# Side-chain replacements in a nanobody against CutA

On the divalent-cation tolerance protein CutA, this nanobody covers a surface of helices, a loop with exposed backbone, and neighbouring strands bearing aromatic side chains.

Target sequence: MESENDDIVFIYTTFADTQQARRLGAKLIREKLAGCVNIFPGMVSLYEWEGEMQTGNEAAMIIKTRRKRLEAALCRARELHPYETPALMVLPCEFTDETYAKWLISATPAGGS

Starting nanobody: QVQLQESGGGLVQAGGSLRLSCKASGITFSAAAMTWYRQAPGKERELVALINKNDVTDTVDSVKGRFTISRDNVQNTVYLEMNNLKPEDTAVYYCNAQAKFAPREYWGQGTQVTVSS

Predicted complex (target, then binder):
């Protein structure tokens, strides 16, 4: 049977600190919406807001999930996210080691309603 | 300007209760995520409880079942109800607000909670 776009995808998002990232990431994993999250402390953000340069110290997170769970993971991440307008950007994964991909898919079962 | 003012701290015996309050001004409170952090002497600041823009709450395992976060959007106030307090809960408790885009966050000055055994 042809596999219809059930590859591994990343969701990139950011948080005020690693503690907030861990809370959301753990929830997604417990709910089987992500197989793994990677949290990177020490991210410096820079952007302009209301005419002034803003800088901040944040944490970045990569959420690893299967394509078939992507919409559910995004919806849940948005619901849980501390930021009102969070960065939630999908990054395609061109290649994933087959053994690792099978593990991620097994951790994110695509159940019915 | 955004201002956060904590109150309700104090000295309490183990097993007792306190309610912390944090009154916010200068933000759109109903859209903000409100978080309580605490810091004990010589330790890193740790997240305790969070309530997000959708009123979804999250409380860390060490205080789960004992602490409850809530908010009053009319009074622009977030609360932390602390029950069955233990000496290890002794810390300065800080209110944090995150209104729109990161990294726009704001901190209160902190309120001391001391639990004696």

Numbering is sequential along each chain, with no antibody scheme. Residues belong to the binder unless marked as the target's.

At the start, the framework meets target D17, Q19 and Q20, and D58 forms a salt bridge with target R23. CDR1 and CDR2 hold the helix end and loop spanning target R78 to E84, while CDR3 reaches target Y47 and W49 on the strands.

Every structure and outcome here is computed, and none is measured in a laboratory. Each mutant is compared with the baseline, the best design so far.

## A32S, K53Y, Q98N

What follows from one replacement in each CDR?

Result: Computed binding goes up, and this mutant becomes the baseline. The shorter N98 keeps the hydrogen bond to target Q20 and adds packing against target Y83. Y53 still rests on target Y83 and E84 but loses lysine's hydrogen bonds, and S32 makes no lasting contact. The new packing may help, although no replacement is tested alone.

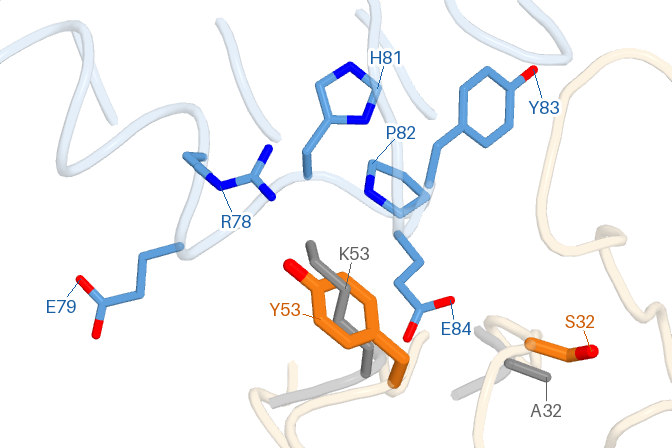
K53Y and A32S near target P82, Y83 and E84, with old side chains gray, new ones orange and target residues blue. These views use one predicted model apiece and draw its polar contacts as dashes; the discussion ignores those that don't recur across predictions.

## T57E, A99G, P103G

How do a CDR2 glutamate and two CDR3 glycines fare?

Result: Predicted affinity is higher, so all three carry forward. G103 trades proline's packing on target Y47, G56 and E58 for a backbone hydrogen bond to that glutamate. G99 grazes target Y83, and E57 has no stable partner. Glycine's flexibility may let CDR3 settle more comfortably.

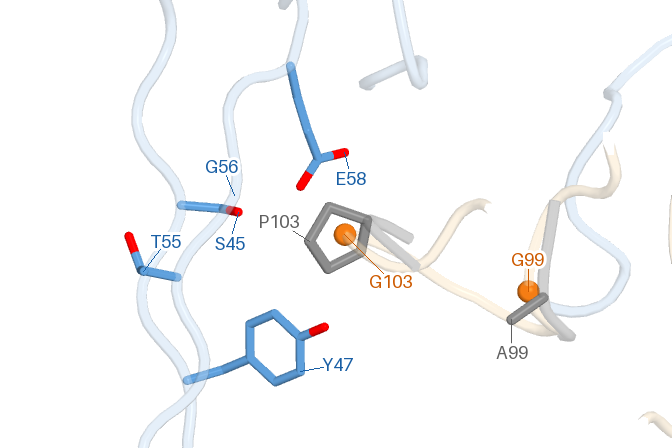
P103G and A99G with target Y47, G56 and E58.

## N52S, D58T, G103T

What happens with small hydroxyl side chains at these positions?

Result: The mutant is predicted to bind much more weakly, and the baseline stays. In the baseline, N52 hydrogen bonds to the backbone of target E79 and H81, D58 pairs with target R23, and G103 bonds to target E58. The mutant cannot be placed reliably, so its contacts are unknown.

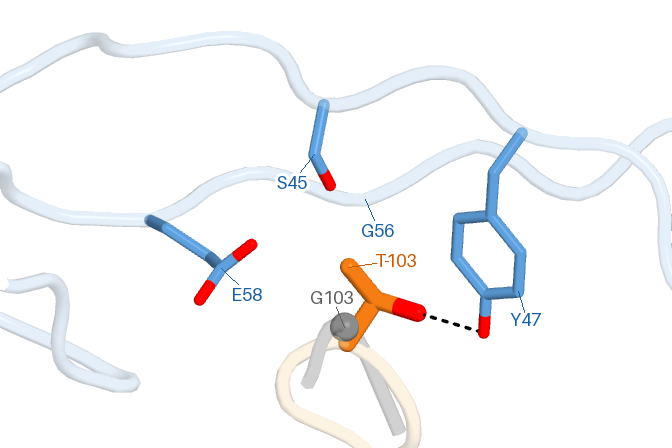
G103T with target Y47 and E58.

## A33I, N52L, D58E, T59D

What comes of two hydrophobic and two acidic replacements?

Result: Computed binding goes down sharply, and none is kept. No dependable binding arrangement emerges. Leucine cannot supply the side-chain hydrogen bonds of N52, and isoleucine might crowd target P82 where A33 sits, but both explanations are inferences.

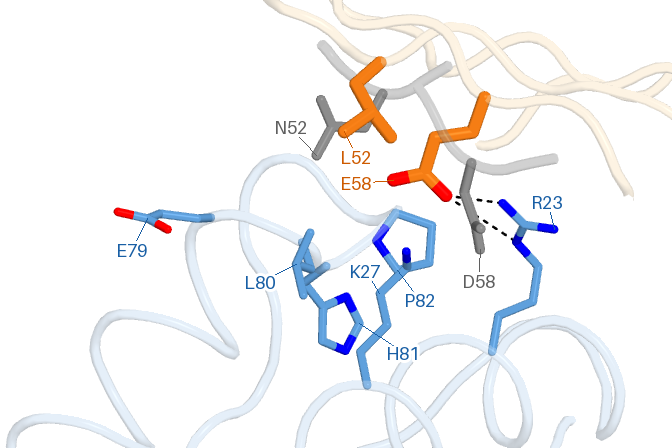
N52L and D58E with target R23 and E79 to P82.

## A31I, Y53H, F101R, A102G

How does the design respond when two aromatic residues and two alanines are replaced?

Result: It is predicted to bind more tightly and becomes the baseline. The replaced positions themselves lose contacts: H53 retains packing only on target E84, R101 only on target T85, and G102 drops a backbone bond to target Y47. I31 has no lasting partner.

However, the unchanged S32 now hydrogen bonds to the backbone of target P82 and lies against target Y83 and E84. The benefit may come from better seating of CDR1.

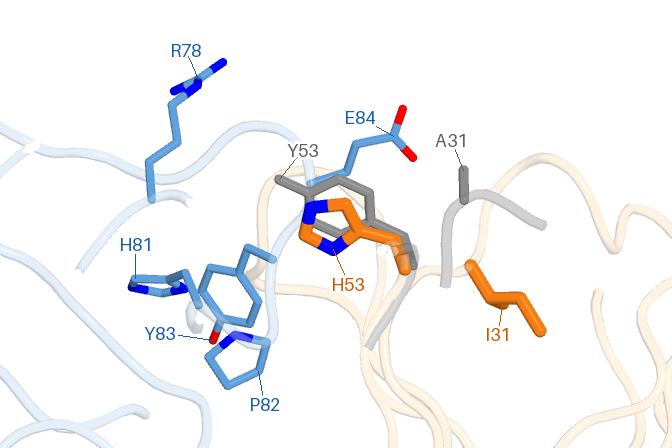
Y53H and A31I near target R78, Y83 and E84.

## N98D, R101Y, E105Y

What do an aspartate and two tyrosines do in CDR3?

Result: Predicted affinity is lower, leaving the baseline unchanged. D98 preserves asparagine's contacts, Y101 adds packing on target W49, and Y105 removes a negative charge near target D17. These look harmless, so the cost may lie elsewhere: A33 loses its backbone bond to target P82, and K100 its salt bridge to target E84.

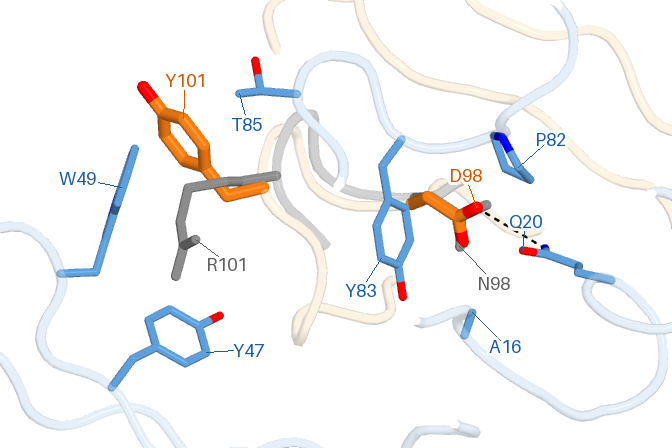
N98D and R101Y with target Q20, W49, Y83 and T85.

## N54D, N98E, R104Y

What if two asparagines become acids and an arginine becomes tyrosine?

Result: Computed binding goes down steeply, and the mutant is dropped. D54 loses the bond to target E79's backbone, and E98 no longer leans on target Y83. Y104 gains packing on target Y47 but forfeits a hydrogen bond to target Q54. Extra negative charge may suit this largely acidic surface poorly.

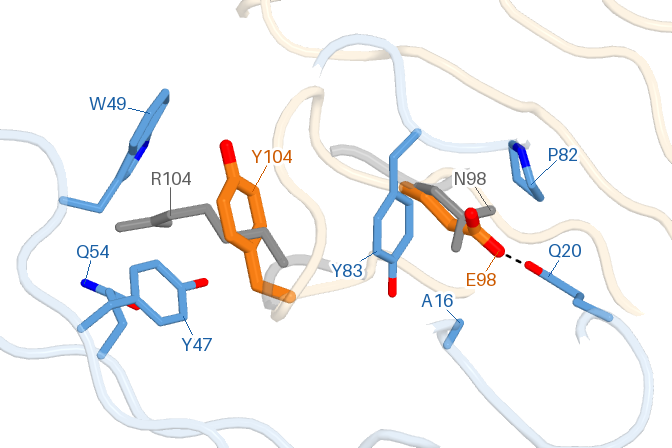
N98E and R104Y with target Q20, Y47, Q54 and Y83.

## N52W, R101N, G103L

How does a CDR2 tryptophan fare alongside two CDR3 replacements?

Result: Predicted affinity is far lower, so the baseline stands. W52 lies against target L80 to P82 and still bonds to backbone there, while L103 gains contact with target Y47. Yet N101 only brushes target T85, and S32, L50 and N54 lose contacts, suggesting that the added bulk displaces its neighbours.

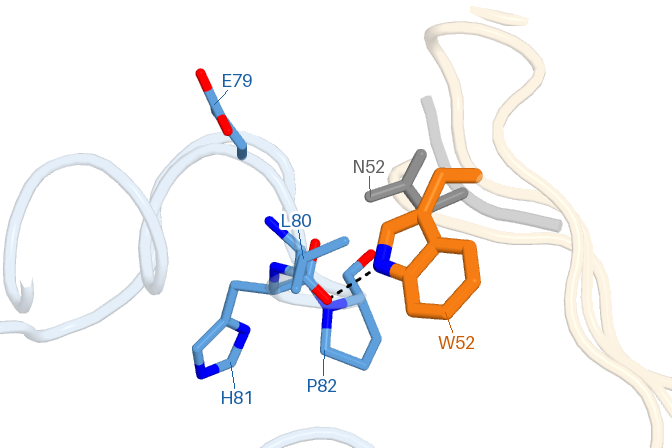
N52W beside target E79 to P82.

## S32L, A33T, N96T

What is the effect of enlarging two CDR1 residues while replacing N96?

Result: The mutant is predicted to bind more weakly and is set aside. L32 loses serine's hold on target P82 to E84, although T33 still contacts that proline. T96 gives up only a faint touch on target Q20. Losing serine plausibly outweighs the new bonds from H53 to the target's backbone.

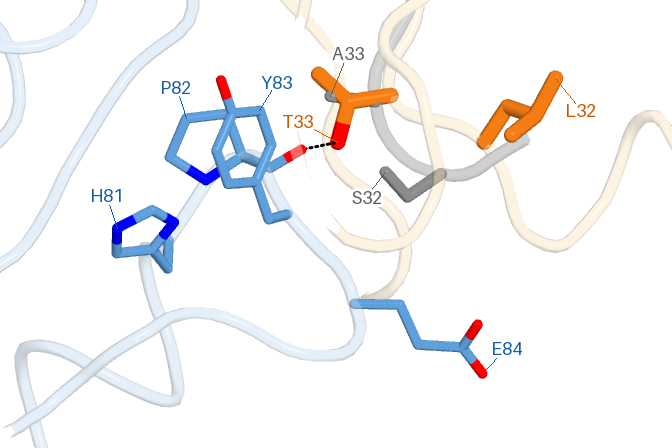
A33T and S32L beside target H81 to E84.

## S32L, N54Y, N98E

What happens when the same leucine comes with a tyrosine and a glutamate?

Result: Computed binding goes down a long way, and the baseline holds. L32 again leaves the target loop. Y54 replaces a hydrogen bond to target E79 with packing, and E98 switches its hydrogen bond from target Q20 to target Y83. The original short polar side chains appear to fit better.

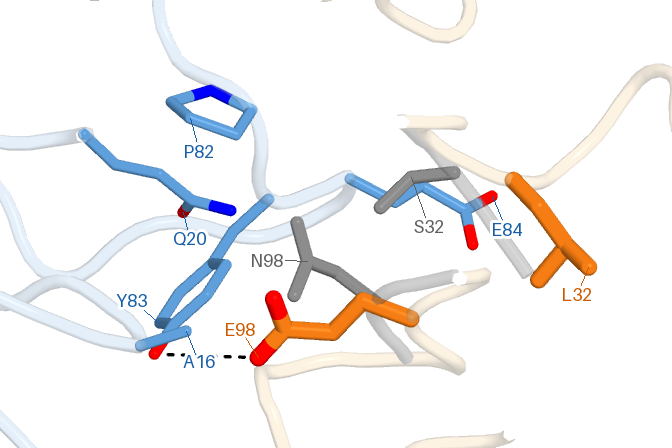
N98E and S32L with target Q20 and P82 to E84.

## S32D, G99N, G103A

How do an acid in CDR1 and two fewer glycines in CDR3 affect the design?

Result: Predicted affinity is lower, and nothing carries forward. D32 stays against target Y83 but loses serine's hydrogen bond and sits near target E84, which probably repels it. N99 finds no steady partner. A103 gains contact with target Y47, while A33 and K100 lose backbone bonds to the target loop.

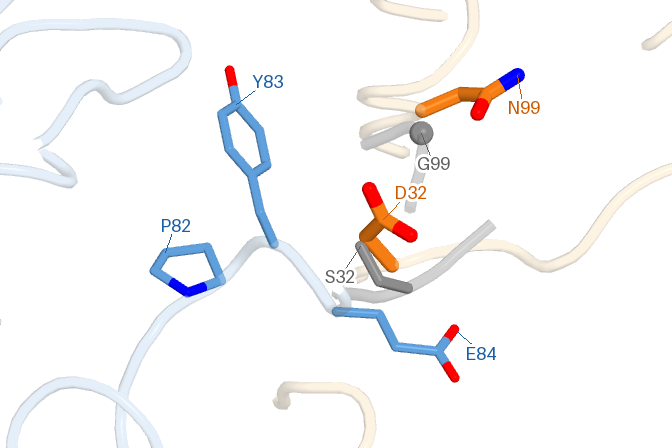
S32D and G99N near target P82 to E84.

## L50V, K100H, R101T, G102V

What follows from shortening L50 and replacing three consecutive CDR3 residues?

Result: This mutant is predicted to bind far more weakly and is discarded. V50 no longer reaches target Q20 and P82. H100 keeps the backbone bonds to target E84 and T85 but loses lysine's salt bridge and packing. T101 remains on target T85, and new contacts from V102 to target Y47 and Y83 apparently cannot compensate.

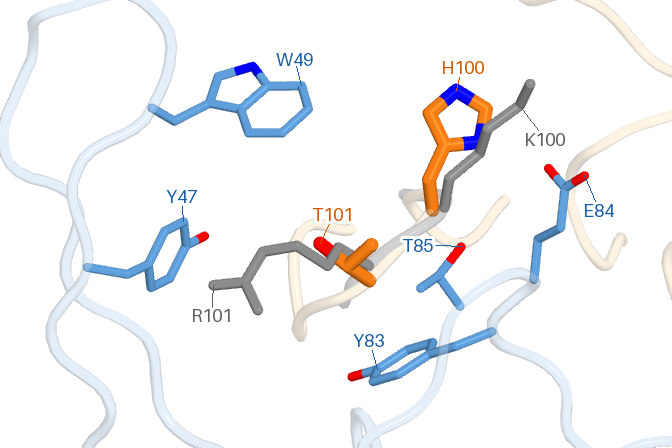
K100H and R101T with target E84 and T85.

## S32R, L50Y, G99Y, G103F

What do an arginine and three aromatic rings bring?

Result: Computed binding goes down greatly, so the baseline remains. Y99 and F103 reach target W49, and Y50 bonds to target L80's backbone. However, R32 only skims target E84, A33 loses its bond to target P82, and Y37 its bond to target Q20. Packing on the strands may come at the expense of the fit elsewhere.

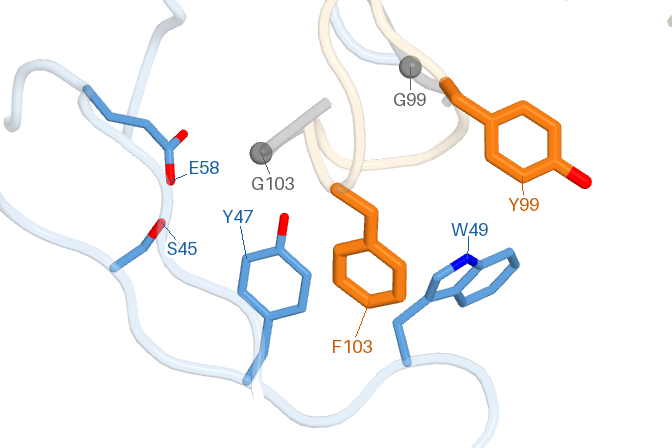
G103F and G99Y with target Y47 and W49.

## S32E, D58F, G103P

What if proline returns to 103 together with a glutamate and a phenylalanine?

Result: Predicted affinity is lower, and the mutant is not kept. E32 exchanges serine's contacts for a like charge near target E84. F58 rests on target R23 without a salt bridge, and P103 meets target A16 and E58. Both charge changes are plausible costs.

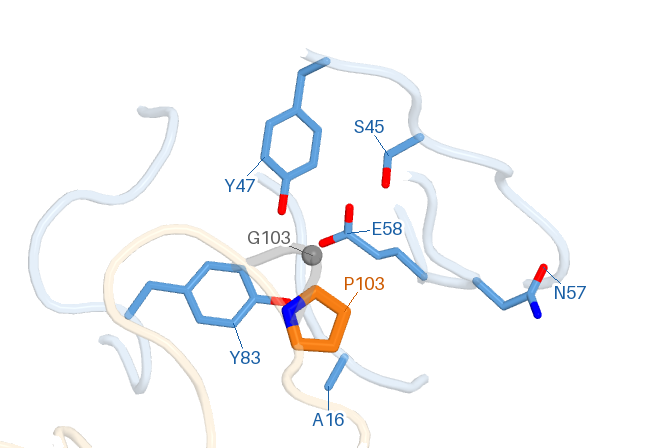
G103P with target A16, Y47 and E58.

## N52W, D58F, R104M

How does the nanobody fare with three polar residues turned hydrophobic?

Result: It is predicted to bind much more weakly, and the baseline is retained. The modelled complex is too uncertain to read. The replacements remove the amide that bonds to target E79 to H81, the charge paired with target R23, and the arginine bonded to target Q54. Any could matter.

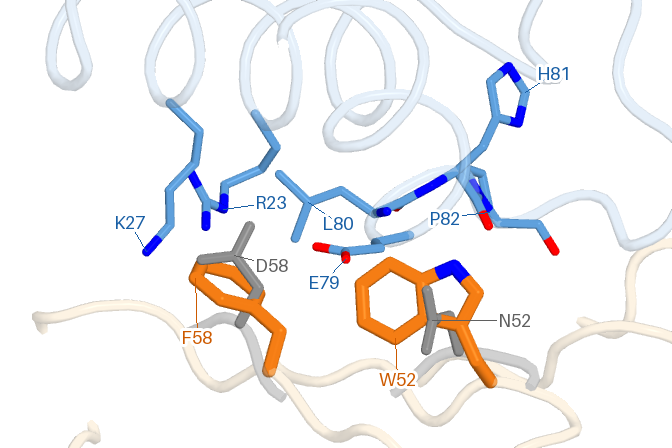
N52W and D58F with target R23 and E79 to P82.

## N52D, D58I, R104I, E105W

What does aspartate at 52 do in the company of three hydrophobic replacements?

Result: Computed binding goes down sharply, and all four are rejected. Again there is no trustworthy placement. Aspartate resembles asparagine in shape but cannot donate hydrogen bonds to backbone carbonyls, which may compound the loss of the D58 salt bridge.

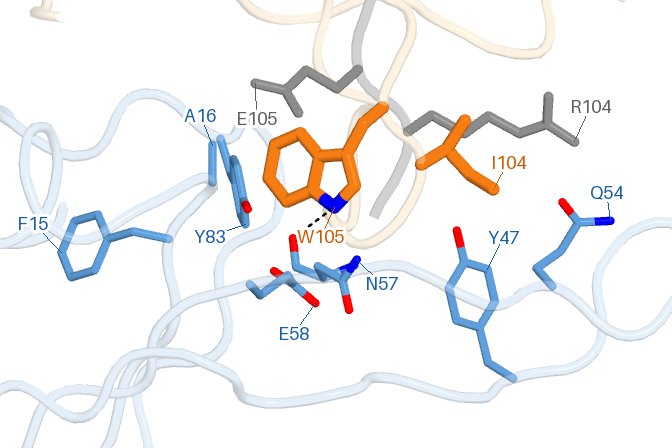
R104I and E105W with target A16, Y47 and Q54.

## A33W, G99F, G103Y

What happens when three very small residues become aromatic?

Result: Predicted affinity is much lower, and the baseline stays. W33 lies on target P82 and Y83 but loses alanine's backbone bond, and neighbouring S32 loses its hydrogen bond too. Y103 engages target Y47 and E58, while F99 has no stable contact. The rings may push CDR1 out of position.

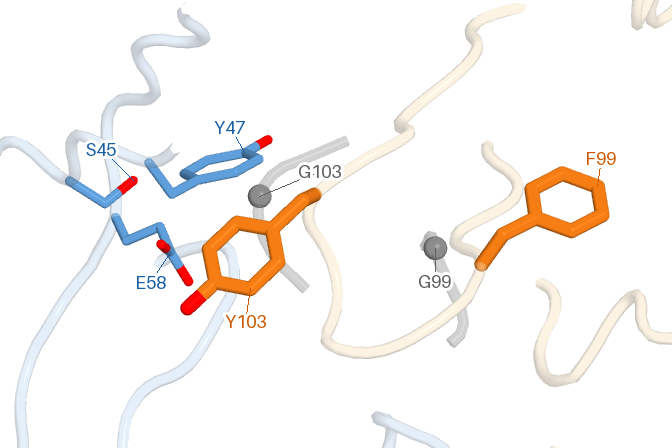
G103Y and G99F with target Y47 and E58.

## H53K, G99I, R101L

How does restoring lysine at 53 combine with two aliphatic CDR3 replacements?

Result: The mutant is predicted to bind far more weakly and is dropped. K53 touches target E84 as histidine does, I99 grazes it, and L101 adds target W49. These contacts do not explain the decline, though losses at S32, A33 and N52 suggest a looser hold on the target loop.

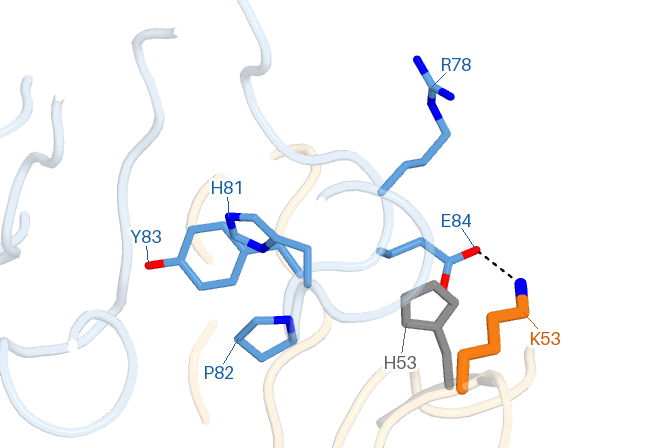
H53K near target R78, Y83 and E84.

## The resulting design

The best design is the baseline set by the fifth mutant. It carries A31I, A32S, K53H, T57E, Q98N, A99G, F101R, A102G and P103G. Its predicted affinity is far higher than the starting nanobody's, and its interface is modelled with confidence.

Final sequence: QVQLQESGGGLVQAGGSLRLSCKASGITFSISAMTWYRQAPGKERELVALINHNDVEDTVDSVKGRFTISRDNVQNTVYLEMNNLKPEDTAVYYCNANGKRGGREYWGQGTQVTVSS

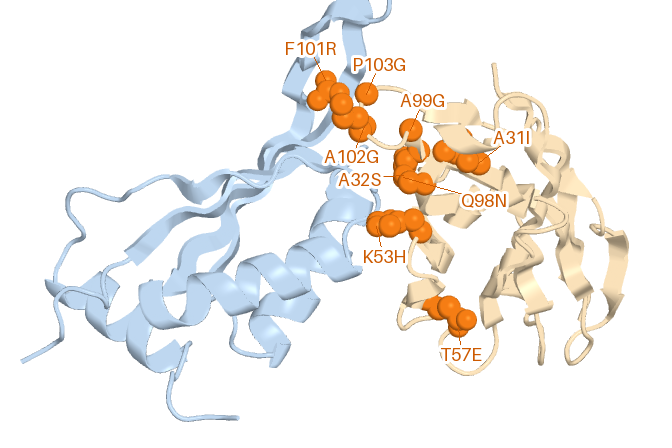
The final complex, with the target pale blue, the binder pale orange and side chains that differ from the start as orange spheres.

## What CutA wants from a binder

Every mutant combines several replacements, so preferences at single positions are inferred.

The predictions favor a close fit to the backbone of target E79 to T85. That means small residues at S32 and A33, hydrogen-bonding amides at N52 and N54, and lysine at 100, which pairs with target E84 through both backbone and charge.

Around target Q20, they favor leucine at 50 for packing and a short, neutral amide at 98. An acid at 58 complements target R23, while framework Y37, R45 and L47 support this side of the interface. Glycine is preferred at 99 and 103, perhaps for its flexibility.

The predictions argue against replacing N52, placing acids at 32 or 98, and adding bulk at 32, 33, 99 or 103. They favor preserving the hydrogen bonds to the target loop over gaining extra packing on target Y47 and W49.